# Shaping an antibody interface on ribosome-binding factor A

The target is ribosome-binding factor A, a bacterial protein that helps the small ribosomal subunit mature. The site centers on a helix rich in charged side chains, flanked by loops and strands.

Target sequence: MGENRIERIAHLIKKEVAEMLIREVKDPRIGMVTITGVTVSKDLKIAHIYYSAFGSEKQLQDSAIGLRQATKFIQREIGRRIRMRYTPVIDFQFDHSLEYGSHIDQILKDLSLPKEAEVPEKDAKDESEQPDQKD

Starting antibody Fv: VH: EVQLQQSGAEIVRSGASVKLSCAASGFTIKRFWIHWVKQRPEQGLEWIGWIFPLRSVTAYAPKFQGKATMTADTSSNTAYLQLSRLTSEDTAVYFCNGDDEESWYGYLNYWGQGTTLTVSS VL: DVLMTQTPLSLPVSLGDQASISCRSSQSVLSGSASNYLEWYLQKPGQSPKLLIYKVSNRDSGVPDRFSGSGSGTDFTLKISRVEAEDLGVYYCFQDAFGRETFGGGTKLEIK

A model of the two together, with the target as the first chain:
């Protein structure tokens, strides 16, 4: 019962933050960012907002800076829109799970390639060539 | 009885660093947004950044990135501004400001009295 | 970067006059909910700034009702219906939204 309320609040925060980043937060440092998940503490004091982003290392750093700079605005609007008694402190965290999933997908594609000898040097461009598909 | 009390005037040599303080009484800074604001002689107000002390989350204006470092100590109820590699351009009055929109009393907005920093050659 | 442009830079008045101060942002940063976070401050000589108006049009506690704020989008106005001697000083607008916190350049209200 309390967990259902926390899950509802996390869902609402995810929706509202995603909408704010698309429609209202107009910071050019924030690139292509997707909100992938939200967790809210049981006492409703903190919300961890997970995001994925695409781009160069510099573009990823710029997105992190822009999101950090928007923290005050986003936190104020969460409290207003969701009408919480105490507005949770928000904390943006990069979601590394999508990088792992993409790496796994690449490994599976590499295993499907024609059987020309092996060898990874013809297509090696990225660090995503980690074929540690062990199970 | 609510007050942000800033540290006293400083005269510091070019190239040195300084740490200014902003101590709160009558309220707790933990959930306040503490801003720092610069005002050069006969100039306007410049926003330096804010710190949210509960999590030590900070944001800086681009001009002050690398120049300014904001910290807070919730146990002493005090915010700090450190300025590094001082030049004559850093000669100014520095204000702290705290705001809280979540208060039972509505929007709270408190200012310190300012600290005059003079950078000598 | 967001630039907040105030006009006029200097506003000479006689006591009892109406005064009007404009603040314009260089970007439409205040569309939707972001437009709610514009503030006006008065700084008297030798003093810290003091909040007058928050969220575009709300007077802070103790601010006389001769002060009013209005505006939307990129354009905001502070009006003083009857200027008194205590109103003299420099007025600043301040945008307190989404990491682009910015003061306007200031408007000095002074006696003719």

All structures and binding effects here are computed, not measured. Binder residues are marked HC (heavy chain) or LC (light chain), and unmarked residues belong to the target. Numbering is sequential along each chain. Each step mutates the working design, the best so far, and is compared with it.

## 1. LC Gly99→Arg + LC Arg100→Gln

In CDR-L3, LC Gly99 forms a backbone-to-backbone hydrogen bond with Gln69, and LC Arg100 bonds to the Lys26 backbone. The pair of mutations is predicted to be strongly damaging.

The pose shifts, LC Arg99 rests against Asp27, and LC Gln100 finds no lasting partner. Losing both original bonds probably unsettles the loop.

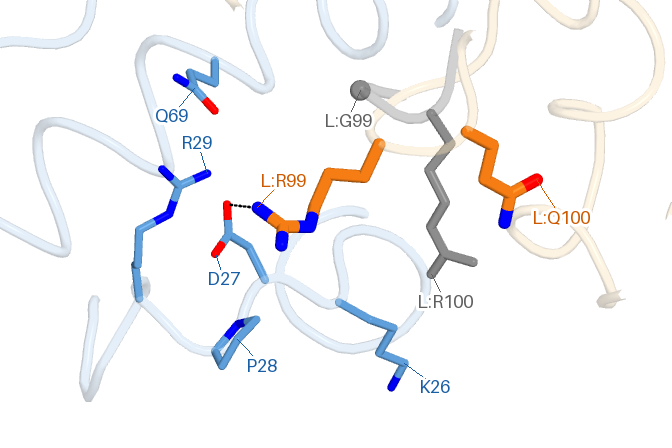
LC Gly99→Arg + LC Arg100→Gln near Lys26, Asp27 and Gln69, with old side chains gray, new ones orange and target residues blue. Only one of the repeated predictions is pictured each time, with dashes for its possible hydrogen bonds; only those that persist from model to model count as bonds in the text.

## 2. LC Arg100→Asn + LC Glu101→Ser

LC Arg100 holds the Lys26 backbone, while LC Glu101 only grazes Lys72. Computed binding goes down sharply.

No reliable pose emerges. Asparagine may be too short to reach Lys26, and serine removes a negative charge near Lys72.

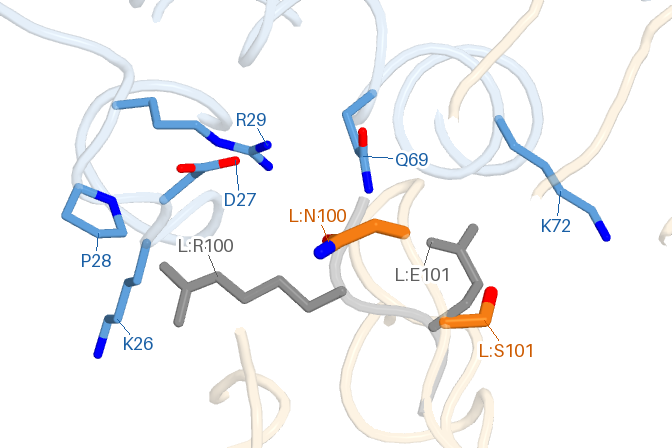
LC Arg100→Asn + LC Glu101→Ser beside Lys26, Asp27 and Lys72.

## 3. HC Thr58→Ser + LC Tyr37→Phe

HC Thr58 brushes Arg68. LC Tyr37, in CDR-L1, lies against Phe73, Arg76 and Glu77 and hydrogen-bonds to Glu77. Predicted binding falls steeply.

The complex cannot be placed with confidence. Phenylalanine keeps the ring but lacks the hydroxyl, so the missing Glu77 bond is a likely cause, though the HC mutation may contribute.

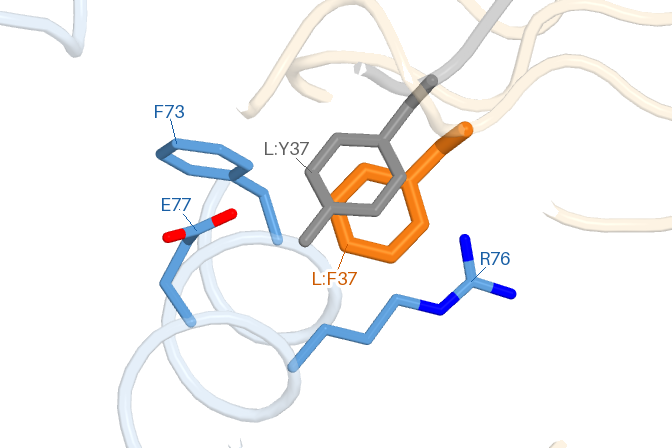
LC Tyr37→Phe with Phe73, Arg76 and Glu77.

## 4. LC Ala97→Gln + LC Phe98→Trp

LC Ala97 just reaches Phe73, and LC Phe98 sits against Val25 and Phe73. This step is predicted to be damaging.

Both new residues contact Phe73, and the tryptophan also covers Val25, Lys26 and Asp27. However, LC Ser33 loses its bond to Glu77 as CDR-L1 contacts rearrange. The extra bulk may disturb that neighboring loop.

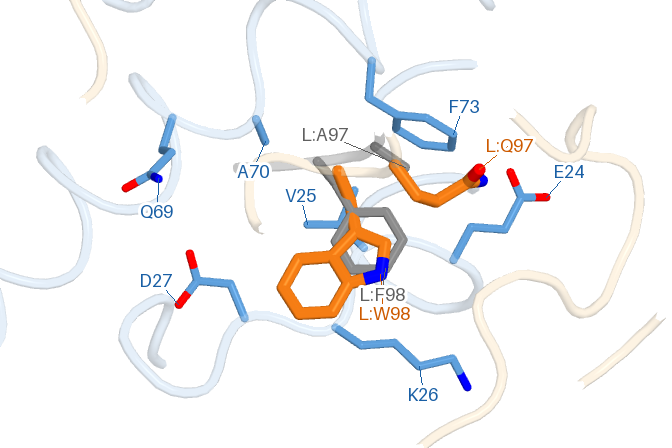
LC Ala97→Gln + LC Phe98→Trp among Val25, Lys26, Asp27 and Phe73.

## 5. HC Tyr107→Phe + LC Tyr37→Val

HC Tyr107 makes glancing contact with Arg76, while LC Tyr37 spans Phe73, Arg76 and Glu77. The result is a large drop in computed binding.

The binder's placement becomes uncertain. Valine offers neither a broad ring nor a hydrogen-bond donor, which plausibly leaves this stretch of helix poorly held.

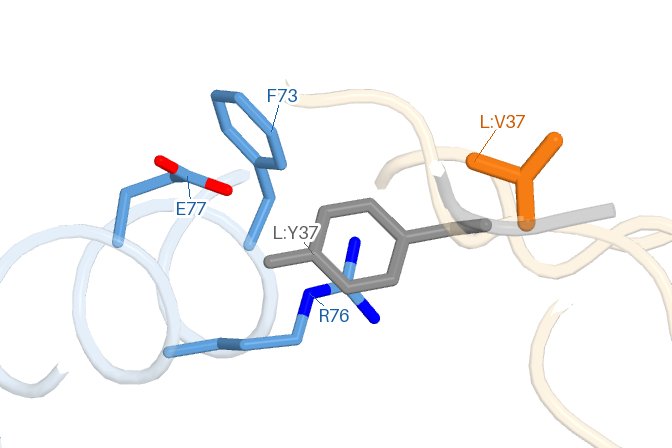
LC Tyr37→Val facing Phe73, Arg76 and Glu77.

## 6. HC Thr58→Arg + LC Tyr37→Met

HC Thr58 sits at the fringe of Arg68, and LC Tyr37 supplies its ring and its bond to Glu77. These mutations are predicted to be severely damaging.

No dependable pose results. Methionine cannot replace the hydroxyl, and a new arginine near Arg68 may add repulsion.

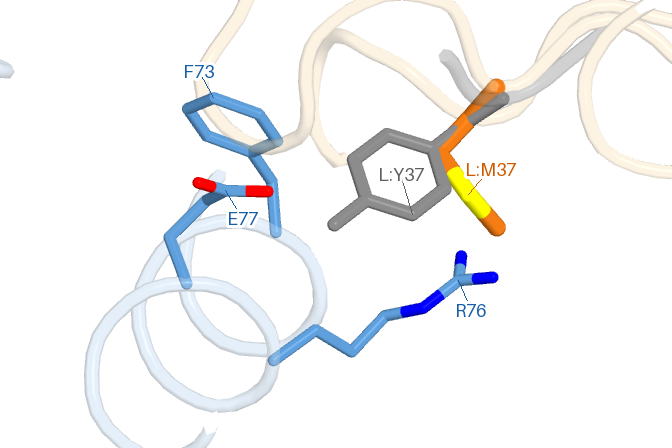
LC Tyr37→Met next to Phe73, Arg76 and Glu77.

## 7. LC Phe98→Tyr + LC Arg100→Asn

LC Phe98 leans on Val25 and Phe73, and LC Arg100 reaches the Lys26 backbone. Computed binding goes far down.

The prediction settles on no clear arrangement. The asparagine shared with step 2 is a suspect, but a hydroxyl added at a nonpolar contact could also hurt.

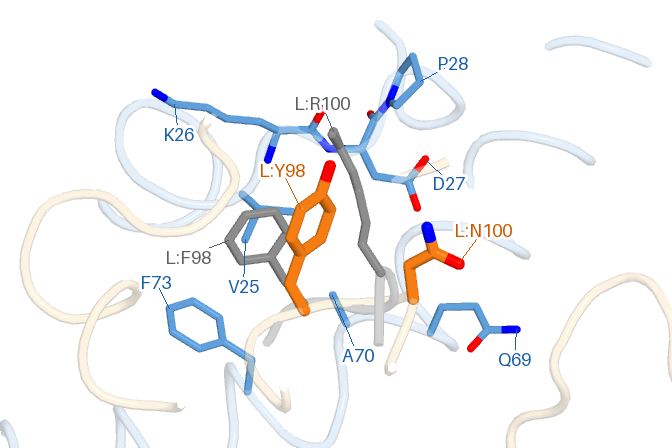
LC Phe98→Tyr + LC Arg100→Asn near Val25, Lys26 and Phe73.

## 8. HC Ser56→Thr + HC Asp99→Gly

HC Ser56 skims Arg68, while HC Asp99, in CDR-H3, forms a salt bridge with Lys72. The combination is predicted to be highly damaging.

The modelled pose is unreliable. Glycine removes a countercharge for Lys72 and may loosen the loop, a likelier explanation than the added methyl of threonine.

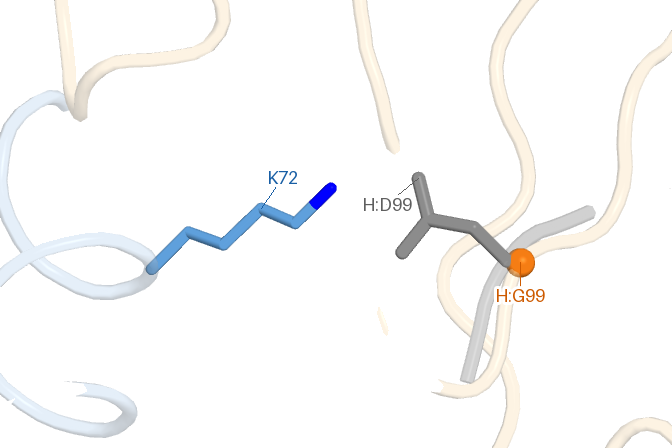
HC Asp99→Gly opposite Lys72.

## 9. HC Trp50→Arg + LC Glu101→Asn

HC Trp50, in CDR-H2, presses against Lys72, which LC Glu101 touches lightly. Predicted binding drops heavily.

No convincing complex forms in the prediction. Swapping an aromatic wall for a positive charge while removing an acid probably makes the pocket inhospitable to lysine.

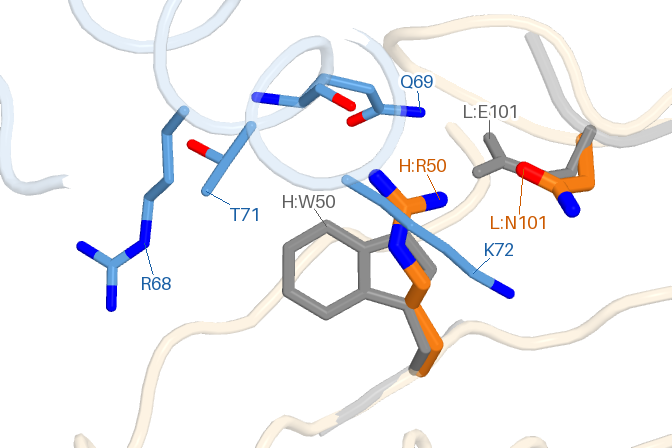
HC Trp50→Arg + LC Glu101→Asn around Arg68, Gln69, Thr71 and Lys72.

## 10. HC Gly106→Tyr + LC Arg100→Tyr

HC Gly106 has no consistent target contact, and LC Arg100 bonds to the Lys26 backbone. This pair is predicted to be advantageous, and it becomes the working design.

LC Tyr100 keeps the Lys26 bond, suggesting that reach and a hydrogen-bonding group matter here more than charge. HC Tyr106 finds no steady partner, and LC Asp96 loses a backbone bond to Arg76, so the contacts do not explain the gain.

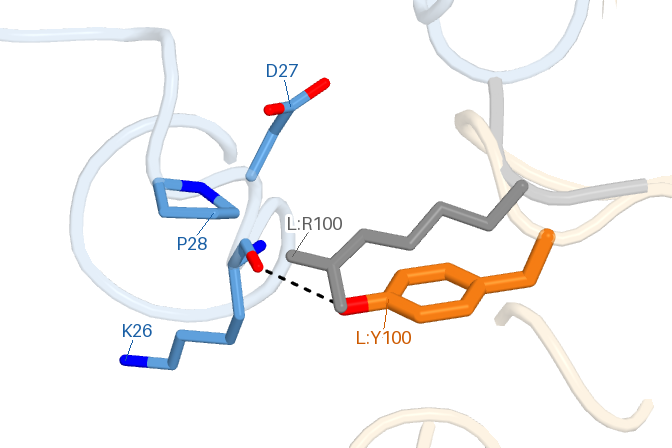
LC Arg100→Tyr beside Lys26, Asp27 and Pro28.

## 11. HC Arg55→Leu + LC Ser35→Thr

HC Arg55, in CDR-H2, rests on Ile46, while LC Ser35 has no stable partner on the target. Computed binding goes up, and both mutations join the working design.

HC Leu55 lies against Val89 and Asp91, and LC Thr35 both packs against and hydrogen-bonds to Arg80. New bonds link HC Tyr60 to Gln69 and LC Ser31 to Glu77, though LC Ser33 releases Glu24. Leucine plausibly suits the nonpolar Val89, and threonine adds surface while keeping a hydroxyl. Either or both could account for the gain.

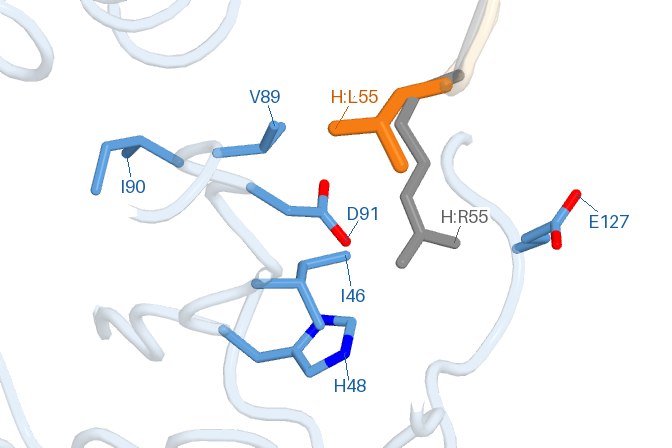
HC Arg55→Leu near Ile46, Val89 and Asp91.

## 12. HC Val57→Asp + LC Ala97→Val

HC Val57 packs against Arg68, and LC Ala97 lightly touches Phe73. The step is predicted to be damaging.

LC Val97 contacts Phe73 and HC Asp57 still meets Arg68, but the new acid sits close to Asp91. The pose moves, and HC Tyr60 loses its bond to Gln69. Repulsion between the aspartates may be partly responsible.

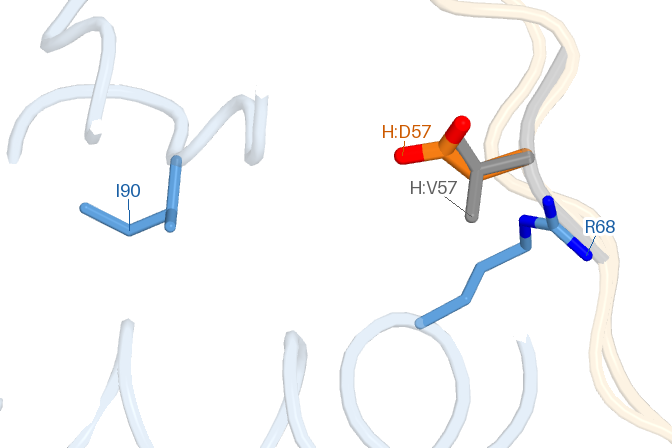
HC Val57→Asp with Arg68 and Ile90.

## 13. HC Asp100→Ser + LC Ala97→Val

HC Asp100 makes no regular contact with the target, and LC Ala97 grazes Phe73. Computed binding goes down.

Neither new residue engages the target steadily. The binder shifts, and LC Ser31 lets go of Phe73 and Glu77. Every enlargement of LC Ala97 so far accompanies a predicted loss, hinting at limited room, though none is tested alone.

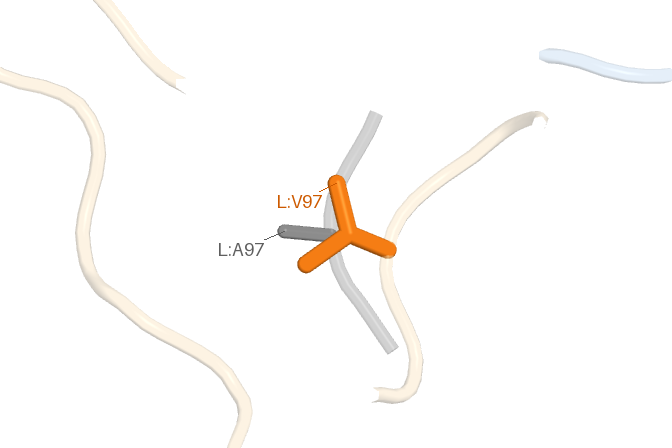
LC Ala97→Val, with no target residue near enough to be drawn.

## 14. LC Ser33→Trp + LC Tyr37→Trp

LC Ser33 hydrogen-bonds to Glu77 and Arg80, and LC Tyr37 bonds to Glu77 while covering Phe73 and Arg76. The predicted damage is large.

No trustworthy pose is found. Two bulky indoles probably crowd the helix while removing the hydroxyls that hold Glu77.

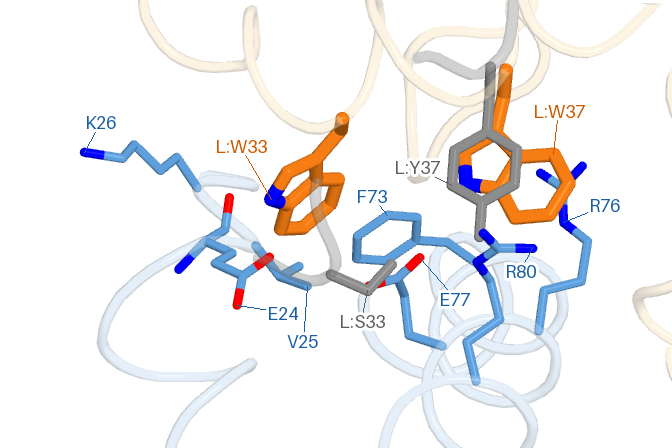
LC Ser33→Trp + LC Tyr37→Trp by Phe73, Arg76, Glu77 and Arg80.

## 15. HC Ser103→Asn + LC Phe98→His

HC Ser103 skirts the loop from Met84 to Thr87, and LC Phe98 now lies against Glu24 and Phe73. Computed binding declines sharply.

HC Asn103 contacts Tyr86, and LC His98 bonds to the Glu24 backbone while staying on Phe73. Elsewhere, HC Leu54 leaves Val89, HC Tyr60 loses Gln69, and LC Asp96 no longer packs against Lys72. These losses may outweigh the local gains.

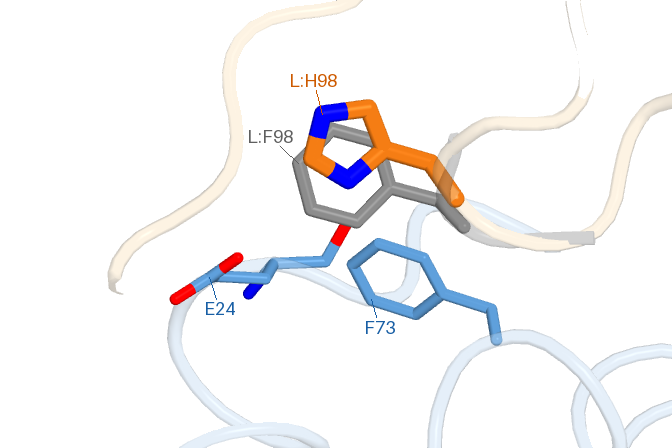
LC Phe98→His alongside Glu24 and Phe73.

## What this target wants

The best design overall comes from step 11. It carries HC Arg55→Leu + HC Gly106→Tyr + LC Ser35→Thr + LC Arg100→Tyr, has a confidently modelled interface, and is predicted to bind better than the start.

Final design: VH: EVQLQQSGAEIVRSGASVKLSCAASGFTIKRFWIHWVKQRPEQGLEWIGWIFPLLSVTAYAPKFQGKATMTADTSSNTAYLQLSRLTSEDTAVYFCNGDDEESWYYYLNYWGQGTTLTVSS VL: DVLMTQTPLSLPVSLGDQASISCRSSQSVLSGSATNYLEWYLQKPGQSPKLLIYKVSNRDSGVPDRFSGSGSGTDFTLKISRVEAEDLGVYYCFQDAFGYETFGGGTKLEIK

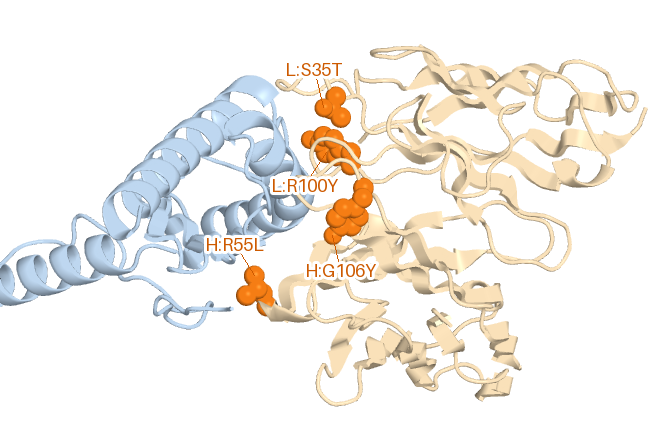
The whole final complex, with the target pale blue, the binder pale orange and side chains that differ from the start as orange spheres.

The predictions favor an aromatic, acidic pocket for Lys72, built from HC Trp33, HC His35, HC Trp50, HC Asp99 and LC Asp96. Arg76 pairs with LC Asp96 and HC Glu101. Glu77 and Arg80 suit the hydroxyl-bearing residues of CDR-L1: LC Ser31, LC Ser33, LC Thr35 and LC Tyr37, whose ring also covers Phe73.

At the edges, the favored design places phenylalanine at LC 98 against Phe73, a long hydrogen-bonding side chain at LC 100 against the Lys26 backbone, and nonpolar HC Phe52, HC Leu54 and HC Leu55 over Val89.

Because mutations come in pairs, individual effects remain inferences. Still, the predictions argue against replacing LC Tyr37 or LC Phe98, shortening LC 100, enlarging LC Ala97, stripping acids or aromatics from around Lys72, or placing an acid near Asp91.